# A nanobody against a Methanosarcina nucleotidyltransferase

The target is a nucleotidyltransferase from Methanosarcina.

Target sequence: MILLDTIESCERFIEGMDFDEFVSDEKNTFVLRHPLKIIGEAVKHIPDEIRKEYISAPWRKISGTCDVMMIHAYFGVDLDVVWKTANERLPELKKDIEKILKEKNLY

Starting nanobody: QVQLVESGGGLVQAGDSLRLSCAASGLTISNYDLGWFRQAPGREREFVASILSHEGITYGTDSVKGRFAISRDNAKNTMYLQMNSLKPEDTAVYYCAAALIEDDGYPLRYWGQGTQVTVSS

Predicted complex (target, then binder):
Amino acid sequence: MILLDTIESCERFIEGMDFDEFVSDEKNTFVLRHPLKIIGEAVKHIPDEIRKEYISAPWRKISGTCDVMMIHAYFGVDLDVVWKTANERLPELKKDIEKILKEKNLY
Amino acid sequence: QVQLVESGGGLVQAGDSLRLSCAASGLTISNYDLGWFRQAPGREREFVASILSHEGITYGTDSVKGRFAISRDNAKNTMYLQMNSLKPEDTAVYYCAAALIEDDGYPLRYWGQGTQVTVSS
């Protein structure tokens, strides 16, 4: 699944890195803009039947957050929030998506 | 030298409209990804709206959605932010920005000096 693969790529990129290392090279922030764009687009294309079954999930807010973080990463703004998105929120999203796939038997 | 110059800011009342302009020199805006950001006193600079040039896609933050519209005029080398139904919480310095990726993978980023928008109740 492209969404899960892209989240895992973010995890591998930042593995062993802390925030100070992340901001020390502008290339790090720019690298993250691409997977954030892919994740935001992938969330928008989740099938309507899944969206209807899990209607309590804030699908629009999830994709909107990824779009904003992609823009922040691209322009080098609010990098602590970009870092928290990659380091904390994306792993949480991955767990949520894996739970849905397991419940639907869609691996 | 690359220069981005914002204009069109000012003091207005809640409910008013303003149009901000960002005139560029030393770069061709159609080759760049473009954005508007704002910074209120004591707050971090935050995203408002952007045009990703190669994709033609516009983005906007939720707090301004439906009220602000970003646009560009490539012939005038100028980007705009149309701000409608202004609220006191929109009070900030507004900055335009341009960015692209160089061949070595590093970003090239330019910022204007900002224009003040003050919305009184």
């Amino acid at each position: 699944m492209i969404l899960l693969d892209t989240i895992e790529s973010c995890e591998r990129f930042i593995e062993g890195m802390d925030f100070d290392e992340f901001v020390s090279d502008e290339k790090n922030t720019f690298v993250l803009r691409h997977p954030l764009k892919i994740i935001g687009e992938a969330v928008k294309h989740i099938p309507d039947e899944i969206r209807k079954e899990y209607i309590s999930a804030p699908w629009r807010k999830i994709s909107g957050t990824c779009d904003v973080m992609m823009i922040h990463a691209y322009f080098g703004v609010d990098l602590d929030v970009v870092w928290k998105t990659a380091n904390e929120r994306l792993p949480e999203l991955k767990k949520d998506i894996e739970k849905i796939l397991k419940e639907k038997n869609l691996y | 030298q690359v220069q981005l110059v914002e204009s069109g800011g000012g003091l207005v009342q809640a409910g008013d409209s303003l149009r901000l302009s960002c005139a560029a020199s030393g770069l061709t805006i159609s080759n760049y990804d473009l954005g508007w950001f704002r910074q209120a006193p004591g707050r971090e600079r935050e995203f408002v709206a952007s045009i990703l040039s190669h994709e033609g896609i516009t983005y906007g933050t939720d707090s301004v959605k439906g009220r602000f519209a970003i646009s560009r005029d490539n012939a005038k080398n100028t980007m705009y932010l149309q701000m409608n139904s202004l609220k006191p919480e929109d009070t900030a310095v507004y900055y335009c920005a341009a960015a692209l990726i160089e061949d070595d993978g590093y970003p090239l980023r330019y910022w204007g000096q900002g224009t003040q928008v003050t919305v009184s109740s």

All structures and binding outcomes here were computed, not measured.

## CDR3 and its neighbors

The first mutant was Pro107Ser, in CDR3 (numbering is sequential along each chain). The proline rested against the target's Glu26 and Phe30. The mutant was predicted to bind more weakly than the starting design, which remained the reference. It had no reliable binding pose, perhaps because serine lacks proline's rigid, nonpolar ring.

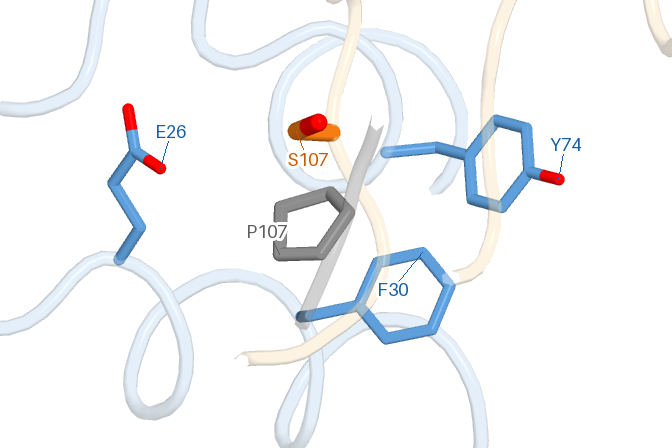
Pro107Ser overlaid on the reference pose near Glu26, Phe30 and Tyr74, with the old side chain gray, the new one orange and target residues blue. These views use one predicted model apiece and draw its polar contacts as dashes; the description keeps to bonds found in a majority of the models.

Next came Ser50Asp + Leu100Ile + Pro107Leu + Arg109Lys. Ser50 and Leu100 grazed the target's Ile71 and Tyr74, respectively. Arg109 lay against target Phe75 and hydrogen-bonded to Thr29 and the backbone of Ala73 and Tyr74. Predicted binding was weaker, and the pose uncertain. Lysine cannot reproduce arginine's spread of hydrogen bonds, though any of the changes could have been responsible.

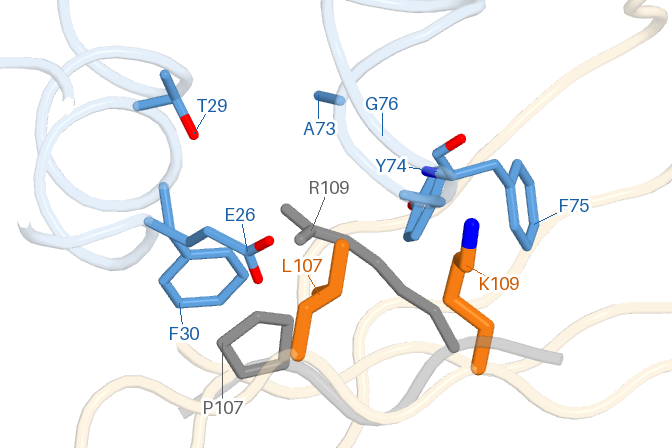
Arg109Lys and Pro107Leu near target Glu26, Thr29, Phe30 and Ala73 through Gly76.

Asp33Arg + Leu34Arg + Gly35Ser + Pro107Ile combined CDR1 changes with another proline replacement. Asp33 touched and hydrogen-bonded to target Tyr74, while Leu34 and Gly35 only brushed Phe75. This mutant was predicted to bind much more weakly and could not be placed reliably. Two arginines may have been hard to accommodate beside an aromatic patch.

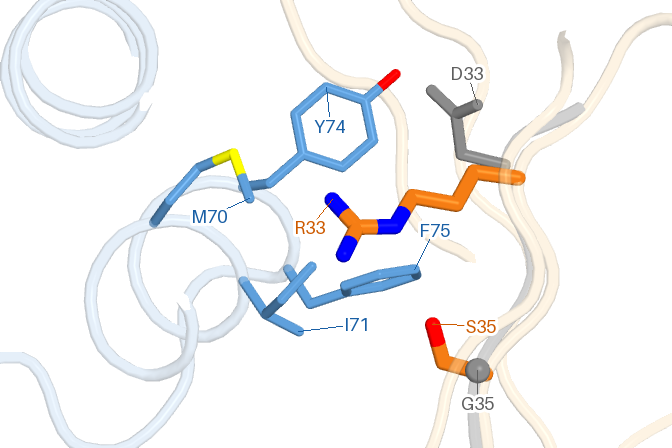
Asp33Arg and Gly35Ser overlaid on the reference pose near target Met70, Ile71, Tyr74 and Phe75.

Ala98Thr + Ala99Asp + Asp104Thr + Tyr106Trp lay entirely within CDR3. Ala98 skimmed target Phe75, Ala99 sat against Tyr74 and Phe75, and Asp104 made a backbone hydrogen bond to Lys27. Tyr106 touched target Asp25 and Lys27, hydrogen-bonding to the former. Much weaker binding was predicted, with no dependable pose. Burying Asp99's charge against aromatic rings was one possible cause.

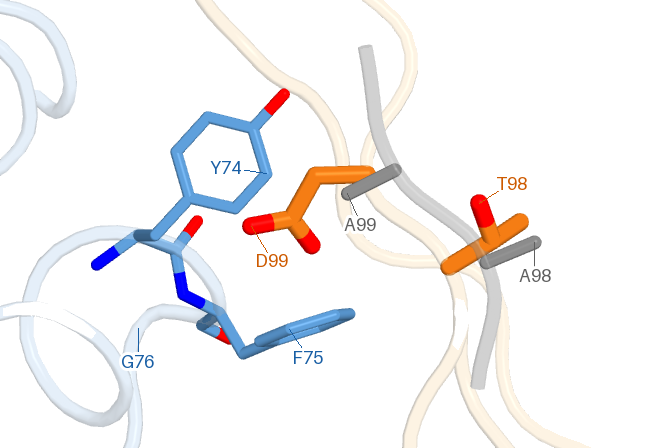
Ala99Asp and Ala98Thr overlaid on the reference pose near target Tyr74, Phe75 and Gly76.

Ile101Glu replaced a CDR3 side chain that contacted target Phe30 and Tyr74. It was predicted to bind much more tightly and became the reference. Glu101 gave up Tyr74 but kept Phe30 and formed a salt bridge with target Arg33. Glutamate probably suited this spot because its methylenes could lie against the ring while its charged tip reached the arginine.

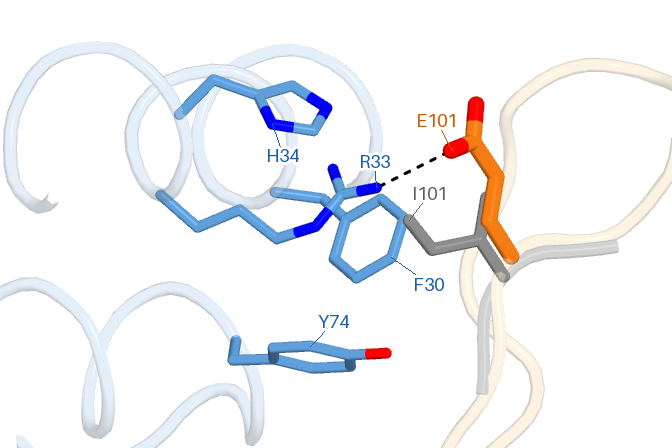
Ile101Glu near target Phe30, Arg33, His34 and Tyr74.

## Around target Tyr74, Phe75 and Asp25

Leu34Gly removed a CDR1 side chain from a position with only marginal contact to target Phe75. The prediction was for much weaker binding. That marginal contact persisted, so the interface offered no explanation. This leucine usually points into a nanobody's core, and its removal may have destabilized the fold.

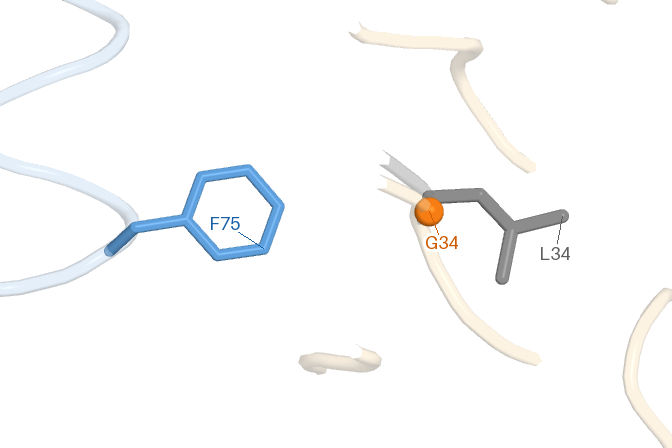
Leu34Gly near target Phe75.

Tyr106Trp, now alone, replaced the tyrosine that touched target Lys27 and hydrogen-bonded to Asp25. It was predicted to bind more weakly. Tryptophan lay against Glu26 and Lys27, and the binder's Phe47 gained contact with target His72, but the Asp25 bond disappeared. The tyrosine hydroxyl apparently mattered more than a larger ring.

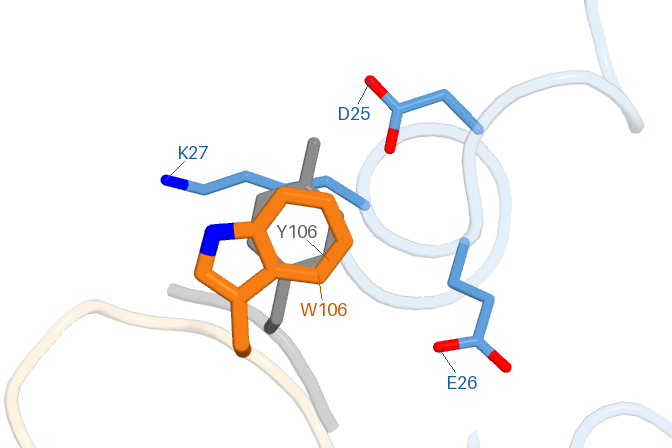
Tyr106Trp near target Asp25, Glu26 and Lys27.

In CDR2, Leu52Arg changed a residue nestled against target Met70 and Tyr74. Predicted binding became much weaker. Arginine lost both contacts and sat close to target Lys37, while the binder's Trp111 lost contact with Phe75. Charge repulsion probably compounded the loss of hydrophobic packing.

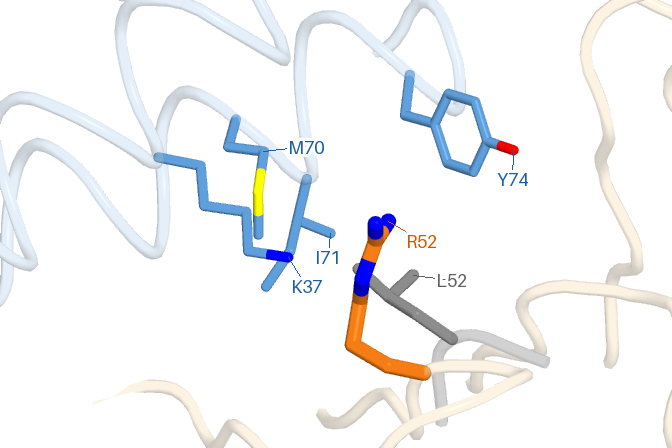
Leu52Arg near target Lys37, Met70, Ile71 and Tyr74.

Asp33Ser + Tyr106Leu + Pro107Ala + Arg109Lys altered the binder's contacts with target Tyr74, Asp25 and Phe30, among others. In this reference, Arg109 formed a salt bridge with target Glu26 alongside its backbone bonds and Phe75 contact. The mutant was predicted to bind much more weakly, and no trustworthy pose emerged. Several hydrogen bonds were at stake, so no single change could be blamed.

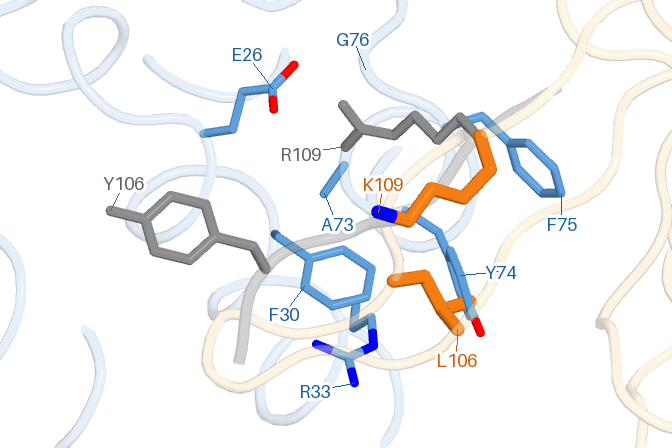
Arg109Lys and Tyr106Leu overlaid on the reference pose near target Glu26, Phe30, Arg33 and Ala73 through Gly76.

Pro107Arg revisited the proline beside target Glu26 and Phe30. Much weaker binding was predicted, without a settled pose. Despite the nearby negative charge, arginine was no substitute. Every mutant lacking this proline had lost a reliable pose, suggesting that it shaped the loop.

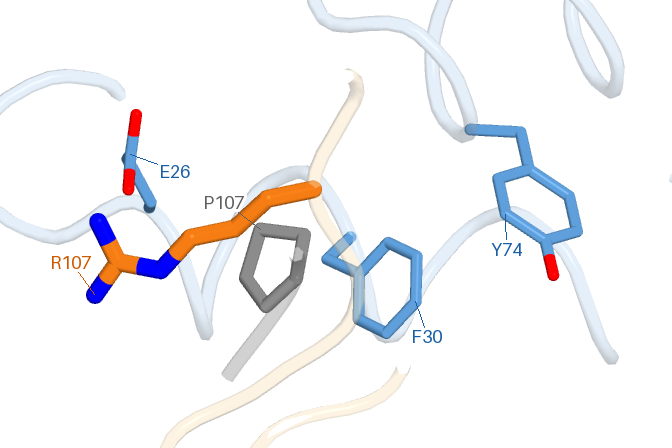
Pro107Arg overlaid on the reference pose near target Glu26, Phe30 and Tyr74.

Leu52Phe returned to the leucine against target Met70 and Tyr74. This mutant was predicted to bind more tightly and became the reference, retaining Glu101. Phe52 kept both contacts and added Ile71, while the binder's Ala99 gained a backbone hydrogen bond to Tyr74. A broad, uncharged ring likely covered this hydrophobic patch better, without the repulsion arginine faced.

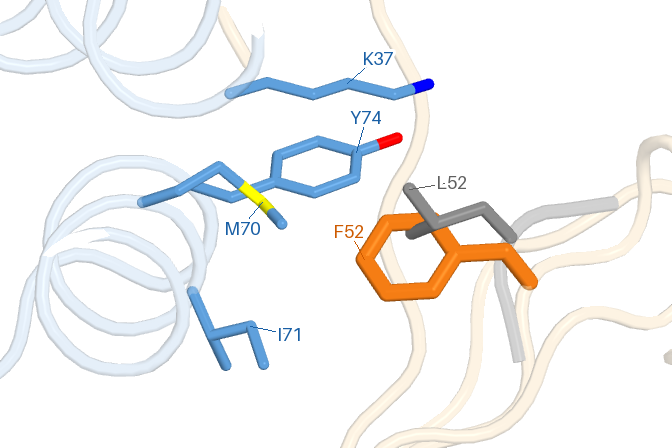
Leu52Phe near target Lys37, Met70, Ile71 and Tyr74.

Asp33Ile + Ser53Ala + Ala99Ser + Leu100Arg spanned all three CDRs. Asp33 and Ala99 both touched and hydrogen-bonded to target Tyr74, and Ala99 also met Phe75. Leu100 grazed Phe30 and Tyr74, and Ser53 had no persistent contact. Tighter binding was predicted, and all four changes joined the reference.

Ile33 traded the hydrogen bond for contact with both Tyr74 and Phe75, and Ser99 touched both rings while bonding to Tyr74's backbone. Ala53 remained unengaged and Arg100 only brushed Phe30. Elsewhere, the binder's Glu101 settled against target Arg33, although Phe47 and Arg109 lost backbone-mediated hydrogen bonds to His72 and Phe75, respectively. Better coverage of the rings may have helped, but no change was tested alone.

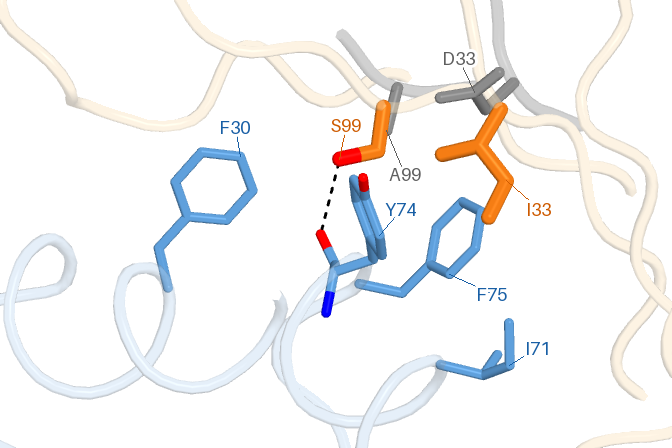
Ala99Ser and Asp33Ile near target Phe30, Ile71, Tyr74 and Phe75.

Gly35Trp put a large side chain where glycine had just skimmed target Phe75. It was predicted to bind much more weakly, with no credible pose. The glycine probably left room that the target's ring needed.

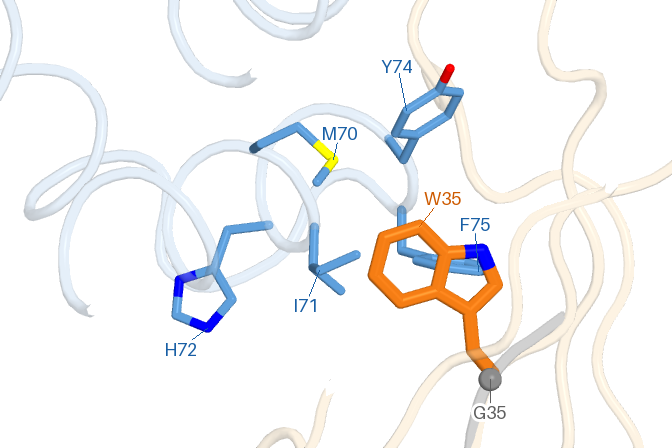
Gly35Trp overlaid on the reference pose near target Met70, Ile71, His72, Tyr74 and Phe75.

## The CDR3 turn and the edge of CDR2

Gly105Thr changed a CDR3 residue in light contact with target Lys27 and Phe30. Predicted binding was weaker. Threonine brushed only Lys27, the binder's Glu101 lost its packing against Phe30 and Arg33, and Phe47 lost target Val68. The turn may have needed glycine's backbone freedom to position Glu101.

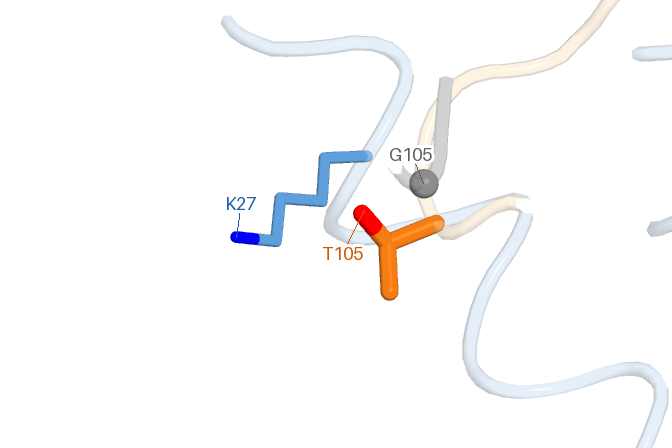
Gly105Thr near target Lys27.

Tyr59Val shortened a CDR2 side chain lying across target Asp67, Met70 and Ile71. It was predicted to bind about as tightly as the reference and was not carried forward. Valine kept Asp67 and Ile71, suggesting that the Met70 contact contributed little here.

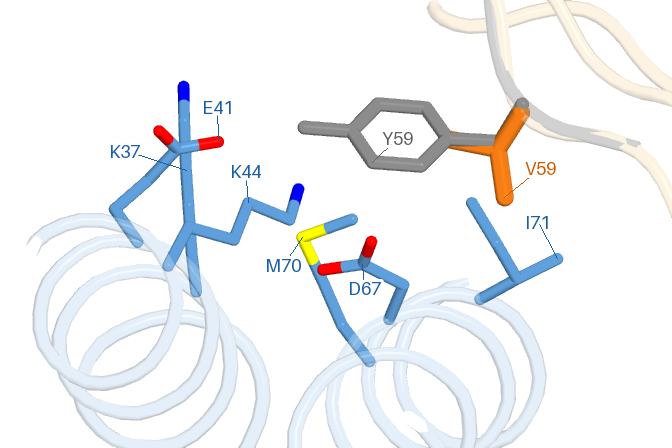
Tyr59Val near target Asp67, Met70, Ile71 and the neighboring Lys37, Glu41 and Lys44.

Gly105Asn placed another side chain on the glycine beside target Lys27 and Phe30. This mutant was predicted to bind much more weakly. Asparagine grazed only Phe30. The binder's Arg100 gained a backbone hydrogen bond to target Arg33, but Glu101 lost both its packing and its salt bridge. As with threonine, the loop probably shifted, and the broken salt bridge could explain the larger penalty.

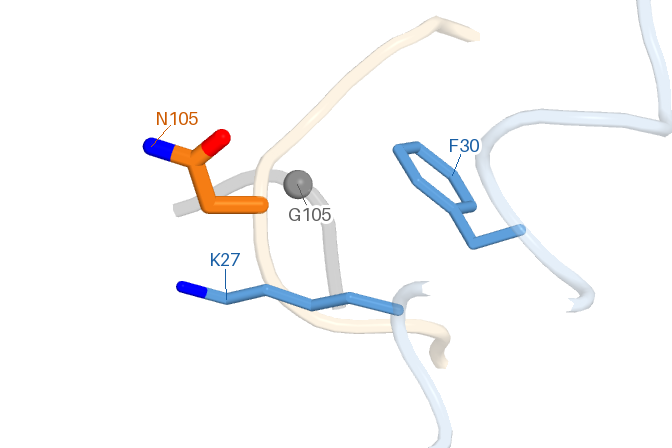
Gly105Asn near target Lys27 and Phe30.

Tyr106Gln exchanged the ring that contacted target Asp25 and Lys27 for a flexible amide. Weaker binding was predicted. Glutamine kept only Lys27. Like tryptophan, it missed Asp25, which suggested that tyrosine's reach and hydroxyl placement both mattered.

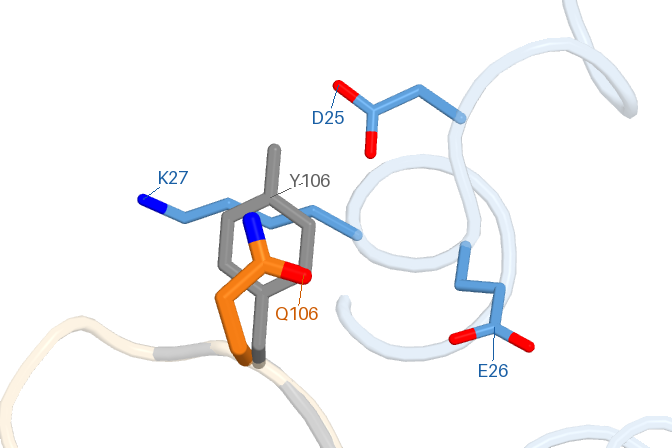
Tyr106Gln near target Asp25, Glu26 and Lys27.

## What this target wants

The best design carried Asp33Ile + Leu52Phe + Ser53Ala + Ala99Ser + Leu100Arg + Ile101Glu. It was predicted, with a confidently modelled interface, to bind much more tightly than the starting nanobody.

Final sequence: QVQLVESGGGLVQAGDSLRLSCAASGLTISNYILGWFRQAPGREREFVASIFAHEGITYGTDSVKGRFAISRDNAKNTMYLQMNSLKPEDTAVYYCAASREEDDGYPLRYWGQGTQVTVSS

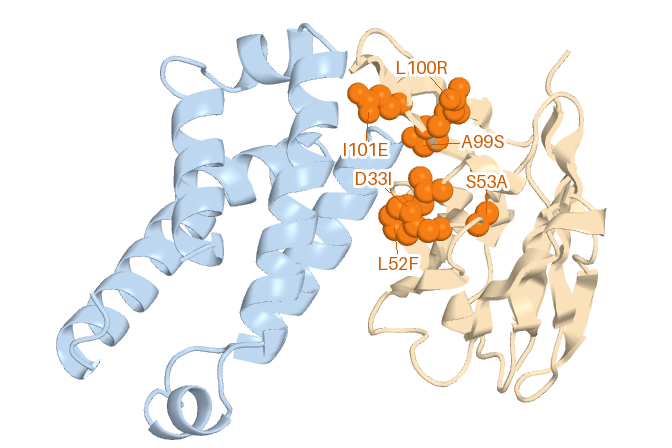
The final complex, with the target pale blue, the binder pale orange and side chains that differ from the start as orange spheres.

The predictions favored a mostly hydrophobic cradle around target Tyr74 and Phe75. The binder supplied Ile33, Phe52, small residues at 97 and 99, and the framework's Phe37 and Trp111, which were never varied. Phe52 retained only its Tyr74 contact in the final model. Binder Phe47 and Tyr59 covered the area around target Ile71, where valine also served at 59.

Around that core, the predictions favored well-placed polar partners: Glu101 for target Arg33, and Tyr106 for Asp25. Binder Arg109 paired with Glu26 and the backbone of Ala73 and Tyr74, although it was never changed alone. Gly105 and Pro107 appeared to keep CDR3 in shape.

The predictions argued against a positive charge at binder position 52 near target Lys37, bulk at 35, stripping the side chain from Leu34, and replacing Gly105, Tyr106 or Pro107.